The target was D-dopachrome decarboxylase.

Target sequence: MPFIDVETNLPASQFTDEVVKKLCSTVASILGKPEDRVNVTVKAGLPMLMSGSMAPCVQLVISSIGVVGTAEQNKEHSAKLFQFLTKELGLSEDRILLRFYPLEAWQIGKKGTVMTFL

Starting nanobody, numbered sequentially along the chain: QVQLVESGGGVVQPGRSLRLSCAASGFTLPVYQMGWYRQAPGKQRELVARIFLEGGNTNYADSVKGRFTISRDNSKNTMYLQMNSLKPEDTAVYYCAALVYSKDVPPELHWGQGTQVTVSS

A model of the two together, with the target as the first chain:
Amino acid sequence: MPFIDVETNLPASQFTDEVVKKLCSTVASILGKPEDRVNVTVKAGLPMLMSGSMAPCVQLVISSIGVVGTAEQNKEHSAKLFQFLTKELGLSEDRILLRFYPLEAWQIGKKGTVMTFL
Amino acid sequence: QVQLVESGGGVVQPGRSLRLSCAASGFTLPVYQMGWYRQAPGKQRELVARIFLEGGNTNYADSVKGRFTISRDNSKNTMYLQMNSLKPEDTAVYYCAALVYSKDVPPELHWGQGTQVTVSS
């Protein structure tokens, strides 16, 4: 069950429903997860200073069970996510950061229990 | 002062074409993106098309892909929206927008006044 948090200083108007759905399907494909298992939250219009600059930027926080646990997995994910973000948002590569958080099933609460028992 | 002035709107029959223009002036900061948005009566303003000035990439709303083309003429500081195969559901006020930035100032979105496009028989 992936969780994708978009942190950006771009205005919310840049993240239409179509853009959010496209991000969701793209992440599902990159991670090899069912699209209906991917959770996307967009935090737009944030005050951000990245590498000393307030220019347009994005940080993507990717938390998932089983697919973000190694440097080699994340290198492959990073390459694909950068290609998507540069194209979709028009950002240069130095204005994008990704953070990967491997999760265990017991760290995710759902239906009053944890994913270990679902 | 930043000015965005739209032109080229009008009343046309379904299946016809229109070309919108946006003349831009007065920017003191770099422009990150320019775009066209539209707002139909009783609806929220939605992105139609955008062009990123660095790299020249474009994005389109699914409802206009293959029919609309955004472009710009750097020599005239003008952005265009070519609208082909117009449908009644394209009826809206069309707004030009520009997103400006710098390393010291957060991104800021500027709007034009809008131009009416009406597609009806």

All structures and effects on binding came from a prediction model, so they are presumably fair guesses, but none was measured.

The first trial changed the binder's F to L at position 52 in CDR2, along with S to A at position 102 and P to E at position 106 in CDR3. On the target, F52 had covered E88, L89 and G90, S102 had shared a backbone hydrogen bond with A55, and P106 had rested on M54. The predicted effect was negative, so the starting design remained the template. L52 reached only target G90, the other two residues made glancing contact, and several hydrogen bonds disappeared. Thinner packing was a likely cause, though no single mutation could be blamed.

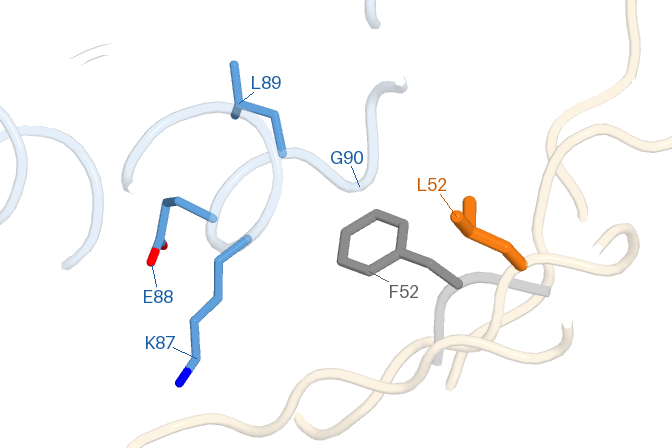
F to L at position 52 beside target K87 through G90, with the old side chain gray, the new one orange and the target blue. Each close-up shows one of several predicted models, with close polar atoms joined by dashes; only those that persist from model to model count as bonds in the text.

Trial 2 combined R to Q at position 50 and F to Y at position 52 in CDR2 with P to Q at position 107 in CDR3. R50 had hydrogen-bonded to target Q14 and formed a salt bridge with E88, part of the patch under binder F52, while P107 had lain against target N9 and P56. The predicted effect was strongly negative. No reliable binding pose emerged, leaving no contacts to explain it.

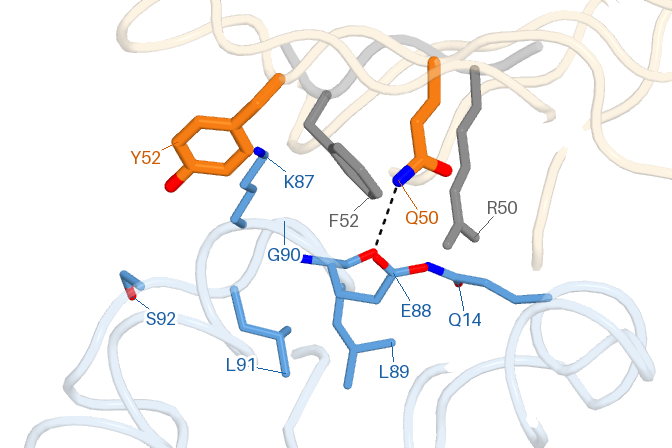
F to Y at position 52 and R to Q at position 50, with target Q14 and K87 through S92.

In trial 3, N to R at position 57 replaced a CDR2 residue that grazed target T86 and K87. The predicted effect was neutral, and the mutation was not kept. Arginine only brushed target T86 and G90, suggesting a peripheral position.

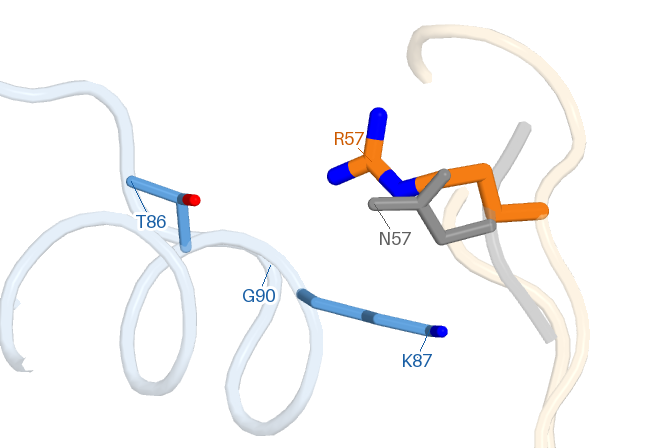
N to R at position 57, near target T86, K87 and G90.

Trial 4 made Y to L at position 101, where CDR3 leaned on target A55 and P56. With a negligible predicted effect, the template stayed unchanged. Leucine still met target P56, and binder L47, R50 and L99 gained contacts, which may have offset the lost ring.

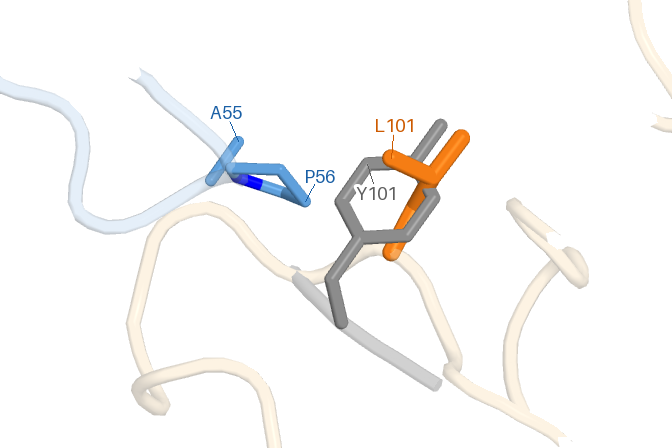
Y to L at position 101, with target A55 and P56.

Trial 5 brought together Y to P at position 32, N to R at position 57 and D to N at position 104. Y32, in CDR1, had nestled against target L10, P56, G90 and L91 and hydrogen-bonded to the L89 backbone, whereas N57 and CDR3's D104 hardly met the target. The predicted effect was sharply negative, and the binder could not be placed with confidence. Proline was the main suspect, since it removed a well-packed ring and constrained the backbone, but it was not tested alone.

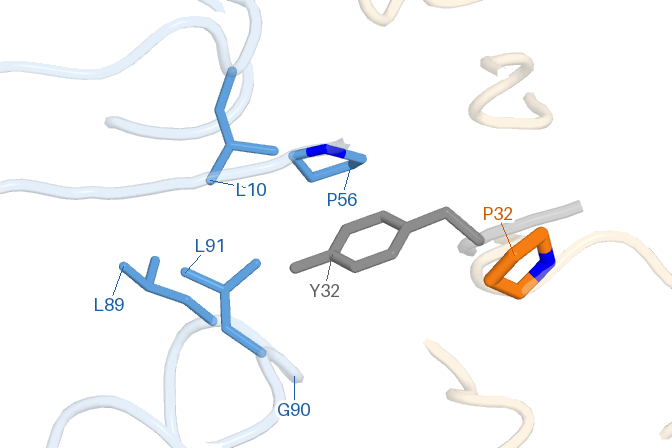
Y to P at position 32, among target L10, P56 and L89 through L91.

The mutations in trial 6 were Q to N at position 33 in CDR1, plus L to F at position 99 and P to M at position 107 in CDR3. Q33 had hydrogen-bonded to target Q14, L99 had touched target P11, and P107 had spanned target N9 and P56. Together they had a negative predicted effect. Those contacts survived, and F99 and M107 added target Q14 and L10 respectively, but binder R50 lost its salt bridge and Y32 and P106 lost packing. The larger side chains may have shifted the fit.

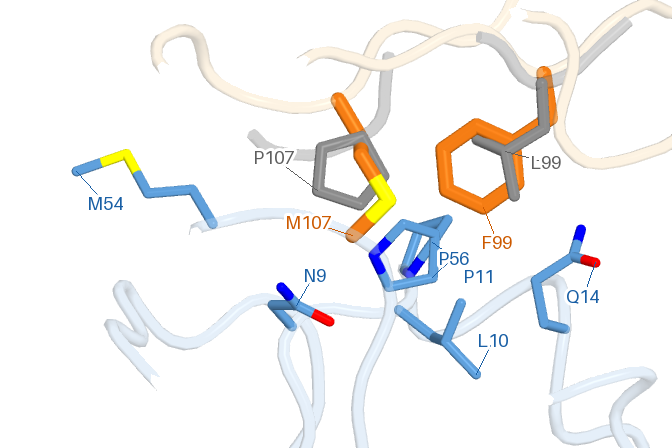
P to M at position 107 and L to F at position 99, with target N9 through P11, Q14 and P56.

Trial 7, Y to F at position 32, removed the hydroxyl from the residue that hydrogen-bonded to the target's L89 backbone. The predicted effect was positive, and this variant became the template. F32 gave up that bond and target L10 but stayed against P56, G90 and L91, while binder L109 settled onto target P11. This largely nonpolar patch seemed to need the ring more than the hydroxyl.

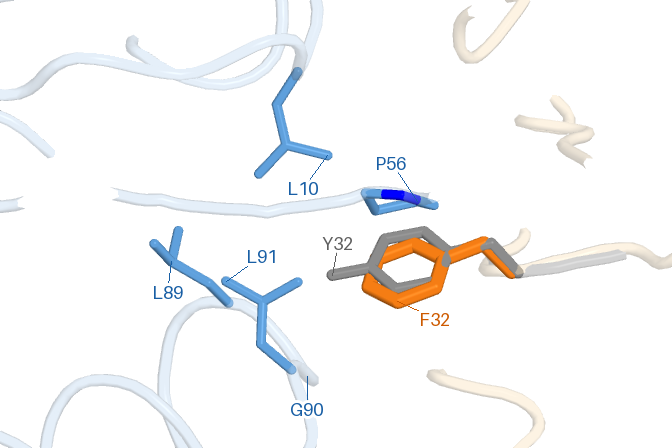
Y to F at position 32, with target L10, P56 and L89 through L91.

Trial 8 tested Q to N at position 33 alone, shortening the amide that bonded to target Q14. Its predicted effect was positive, so N33 joined the template. The hydrogen bond persisted, and binder F32 and L99 gained packing on target L89 and Q14 respectively, although binder R50 lost its salt bridge. The shorter side chain may have let its neighbors sit closer, a benefit hidden in trial 6.

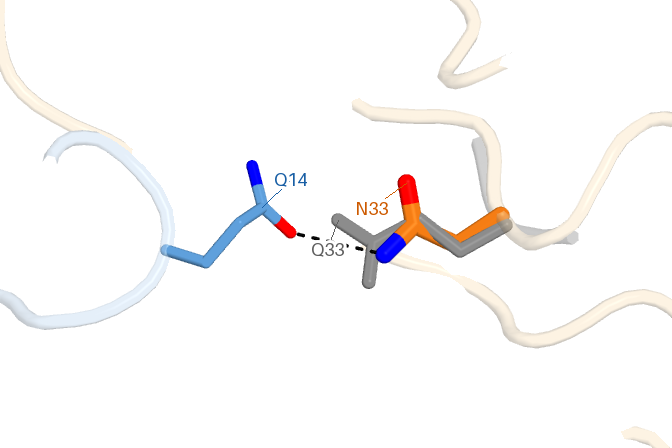
Q to N at position 33, facing target Q14.

Trial 9 introduced R to H at position 50, P to N at position 107 and L to H at position 109. R50 had hydrogen-bonded to target Q14 and E88, P107 had sat on target N9 and P56, and L109, in CDR3, had skimmed target P11, S13 and Q14. A strongly negative effect was predicted. H50 merely touched target Q14, N107 traded its packing for a bond to the target's N9 backbone, and H109 met target P11. Losing arginine's reach or proline's rigidity could each have contributed.

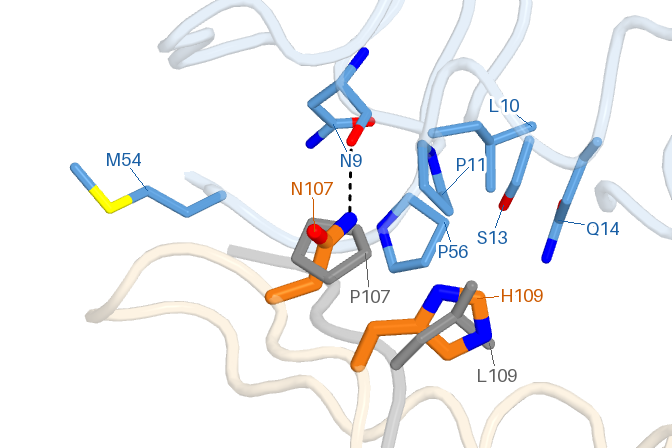
P to N at position 107 and L to H at position 109, with target N9, P11, S13 and P56.

Trial 10 changed L to I at position 53, G to S at position 55 and L to D at position 109. The first two, in CDR2, had no lasting target contact, and L109 lay loosely over target P11, S13 and Q14. The effect was predicted to be positive, and all three entered the template. D109 pressed against target P11 and hydrogen-bonded to S13, which the binder's framework residues Y37 and W111 also engaged. I53 and S55 still made no stable contact, so aspartate was the likeliest contributor, though it was not isolated.

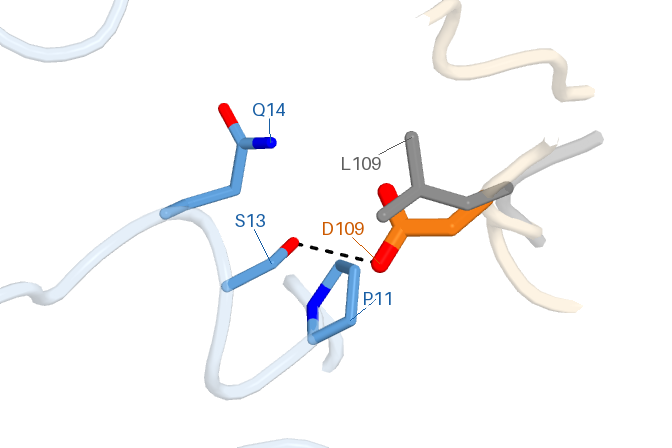
L to D at position 109, with target P11, S13 and Q14.

In trial 11, L to W at position 99 enlarged a residue lying on target P11 and Q14. The predicted effect was heavily negative. Tryptophan kept both partners, while binder D109 came off target P11. Crowding was plausible, but the contacts did not explain so large a drop.

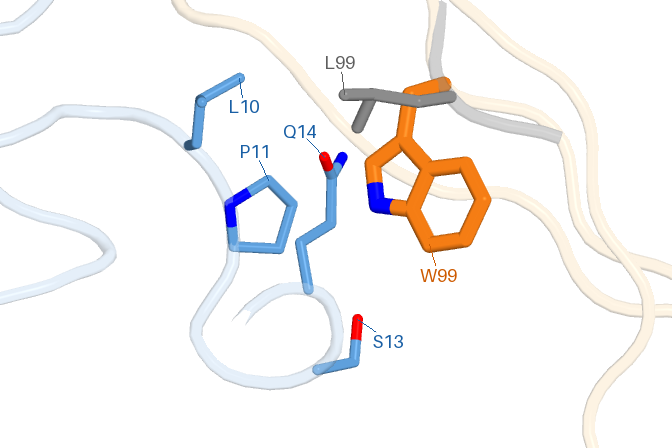
L to W at position 99, near target L10, P11, S13 and Q14.

Trial 12 isolated F to L at position 52, removing the ring over target E88, L89 and G90. Here the predicted effect was negative. Leucine held target L89 and G90 but missed E88, suggesting that a broad, flat side chain covered this helix end better.

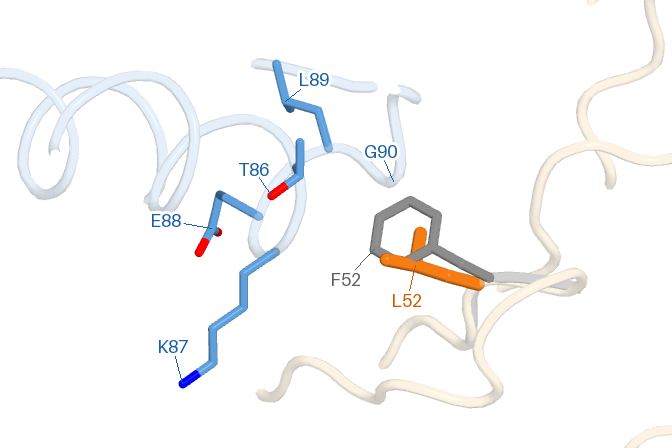
F to L at position 52, alongside target T86 through G90.

Trial 13 made D to W at position 109, replacing the acid that touched target P11 and bonded to S13. This had a strongly negative predicted effect. Tryptophan retained both contacts and added target Q14, but binder Y37 and R50 each lost a hydrogen bond to the target backbone, and binder L99 left Q14. The added bulk probably displaced these neighbors.

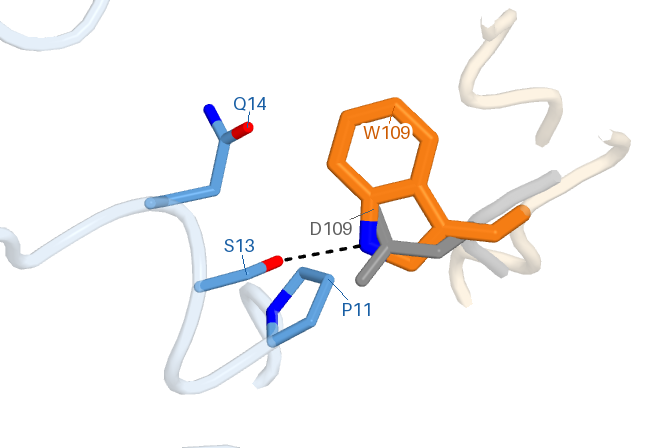
D to W at position 109, with target P11, S13 and Q14.

In trial 14, F to S at position 32 removed the ring seated among target P56, L89, G90 and L91. The predicted effect was negative. Serine made no consistent contact and was presumably too small and polar for the patch, and binder P106 also lost target M54.

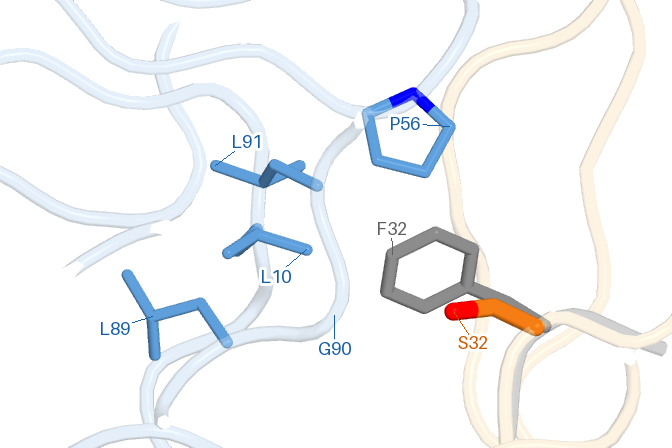
F to S at position 32, near target L10, P56 and L89 through L91.

Trial 15 tried P to Y at position 107, where proline rested on target N9 and P56. The predicted effect was large and negative. Tyrosine spread across target N9, L10 and P11 and bonded to the N9 backbone, but binder S102 and K103 lost their backbone bonds to target A55 and M54. Proline had probably held CDR3 in the shape needed for that pairing.

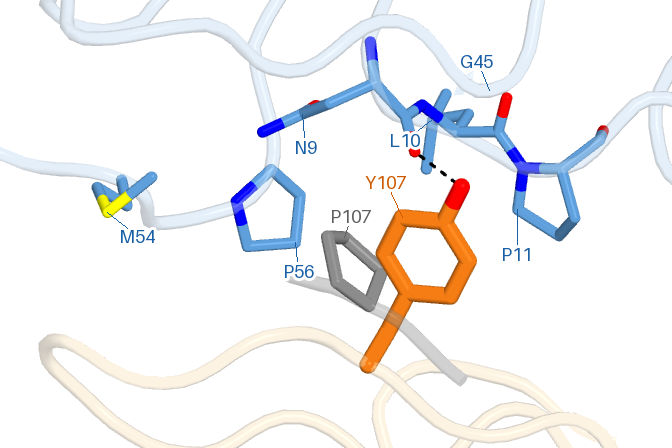
P to Y at position 107, with target N9 through P11, M54 and P56.

Trial 16, S to I at position 102, altered a residue whose backbone paired with target A55. It gave a sharply negative predicted effect. Isoleucine had no lasting contact with the target, perhaps because its branched side chain disfavored the loop conformation that presented the backbone.

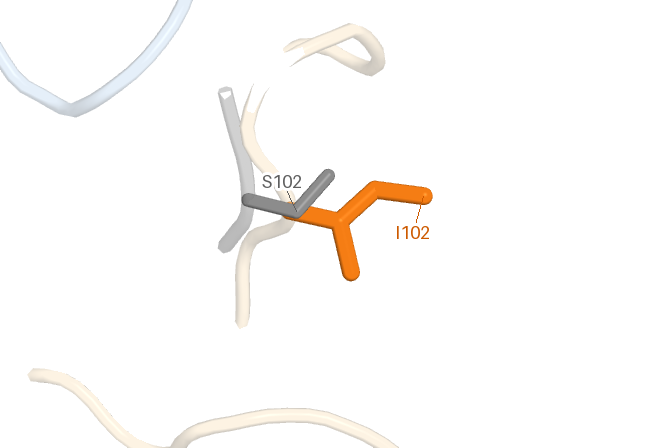
S to I at position 102, with no target residue close enough to draw.

Trial 17 changed D to T at position 104, which lightly brushed target M54. The predicted effect was neutral, and the template kept aspartate. Threonine was just as peripheral, which probably explained the tolerance, although binder Y37 and P106 each lost a contact.

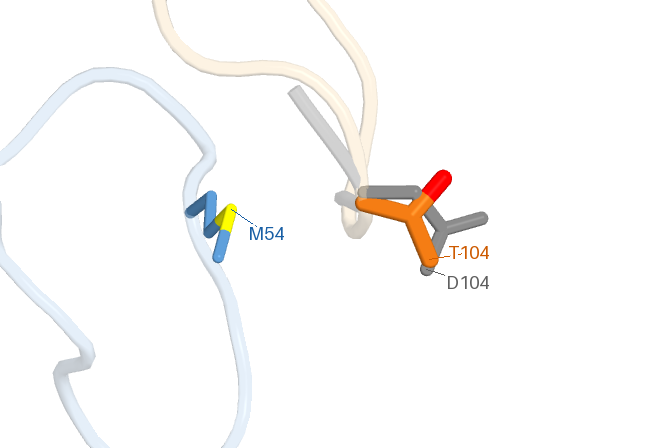
D to T at position 104, near target M54.

In trial 18, D to E at position 109 lengthened the acid lying against target P11 and S13. Essentially no effect was predicted, and D109 stayed. Glutamate preserved both contacts, though binder Y37 and L99 each gave one up. Either acid seemed to fit where tryptophan had not.

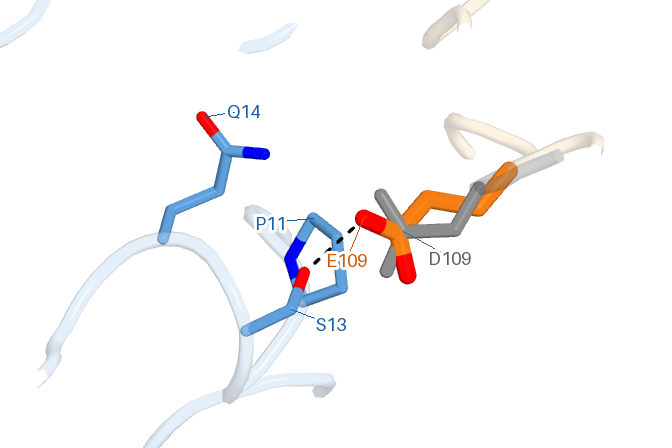
D to E at position 109, with target P11, S13 and Q14.

Trial 19 combined F to E at position 52, N to H at position 59 and P to Q at position 106. F52 had covered target E88 through G90, N59 in CDR2 had grazed target K87 and E88, and P106 had touched target M54. The predicted effect was strongly negative, with no dependable pose. An acid beside target E88 may have been repelled, but the mutations could not be separated.

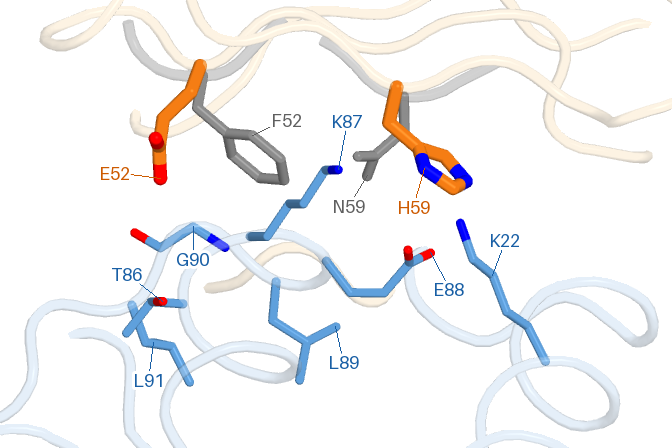
F to E at position 52 and N to H at position 59, laid onto the template's pose near target K22 and T86 through L91.

The best design was the template from trial 10, carrying F32, N33, I53, S55 and D109. Its interface was confidently modelled, and it was predicted to bind far better than the starting nanobody.

Final sequence: QVQLVESGGGVVQPGRSLRLSCAASGFTLPVFNMGWYRQAPGKQRELVARIFIESGNTNYADSVKGRFTISRDNSKNTMYLQMNSLKPEDTAVYYCAALVYSKDVPPEDHWGQGTQVTVSS

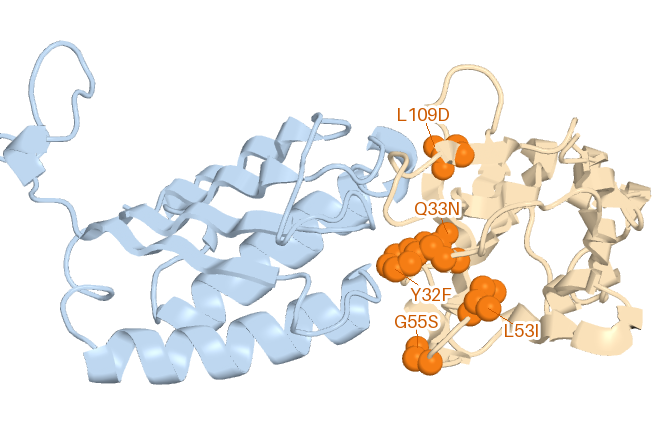
The whole final complex, with the target pale blue, the binder pale orange and the side chains that differ from the start as orange spheres.

The predictions favored a binder with phenylalanine at position 32, against target P56 and L89 through L91, and at position 52, over target E88 through G90. Around target S13 and Q14 they favored polar partners: asparagine at position 33, an acid at 109, and the retained Y37 and R50, the latter also forming a salt bridge with target E88 in the final model. In CDR3 they favored leucine at 99 on target P11, plus serine at 102 and proline at 107, which appeared to support backbone pairing with target M54 and A55. Binder positions 57, 101 and 104 tolerated the single mutations tried. The predictions argued against shrinking the rings at 32 and 52 and against adding bulk at 99, 102, 107 or 109, even where the larger residue touched more of the target.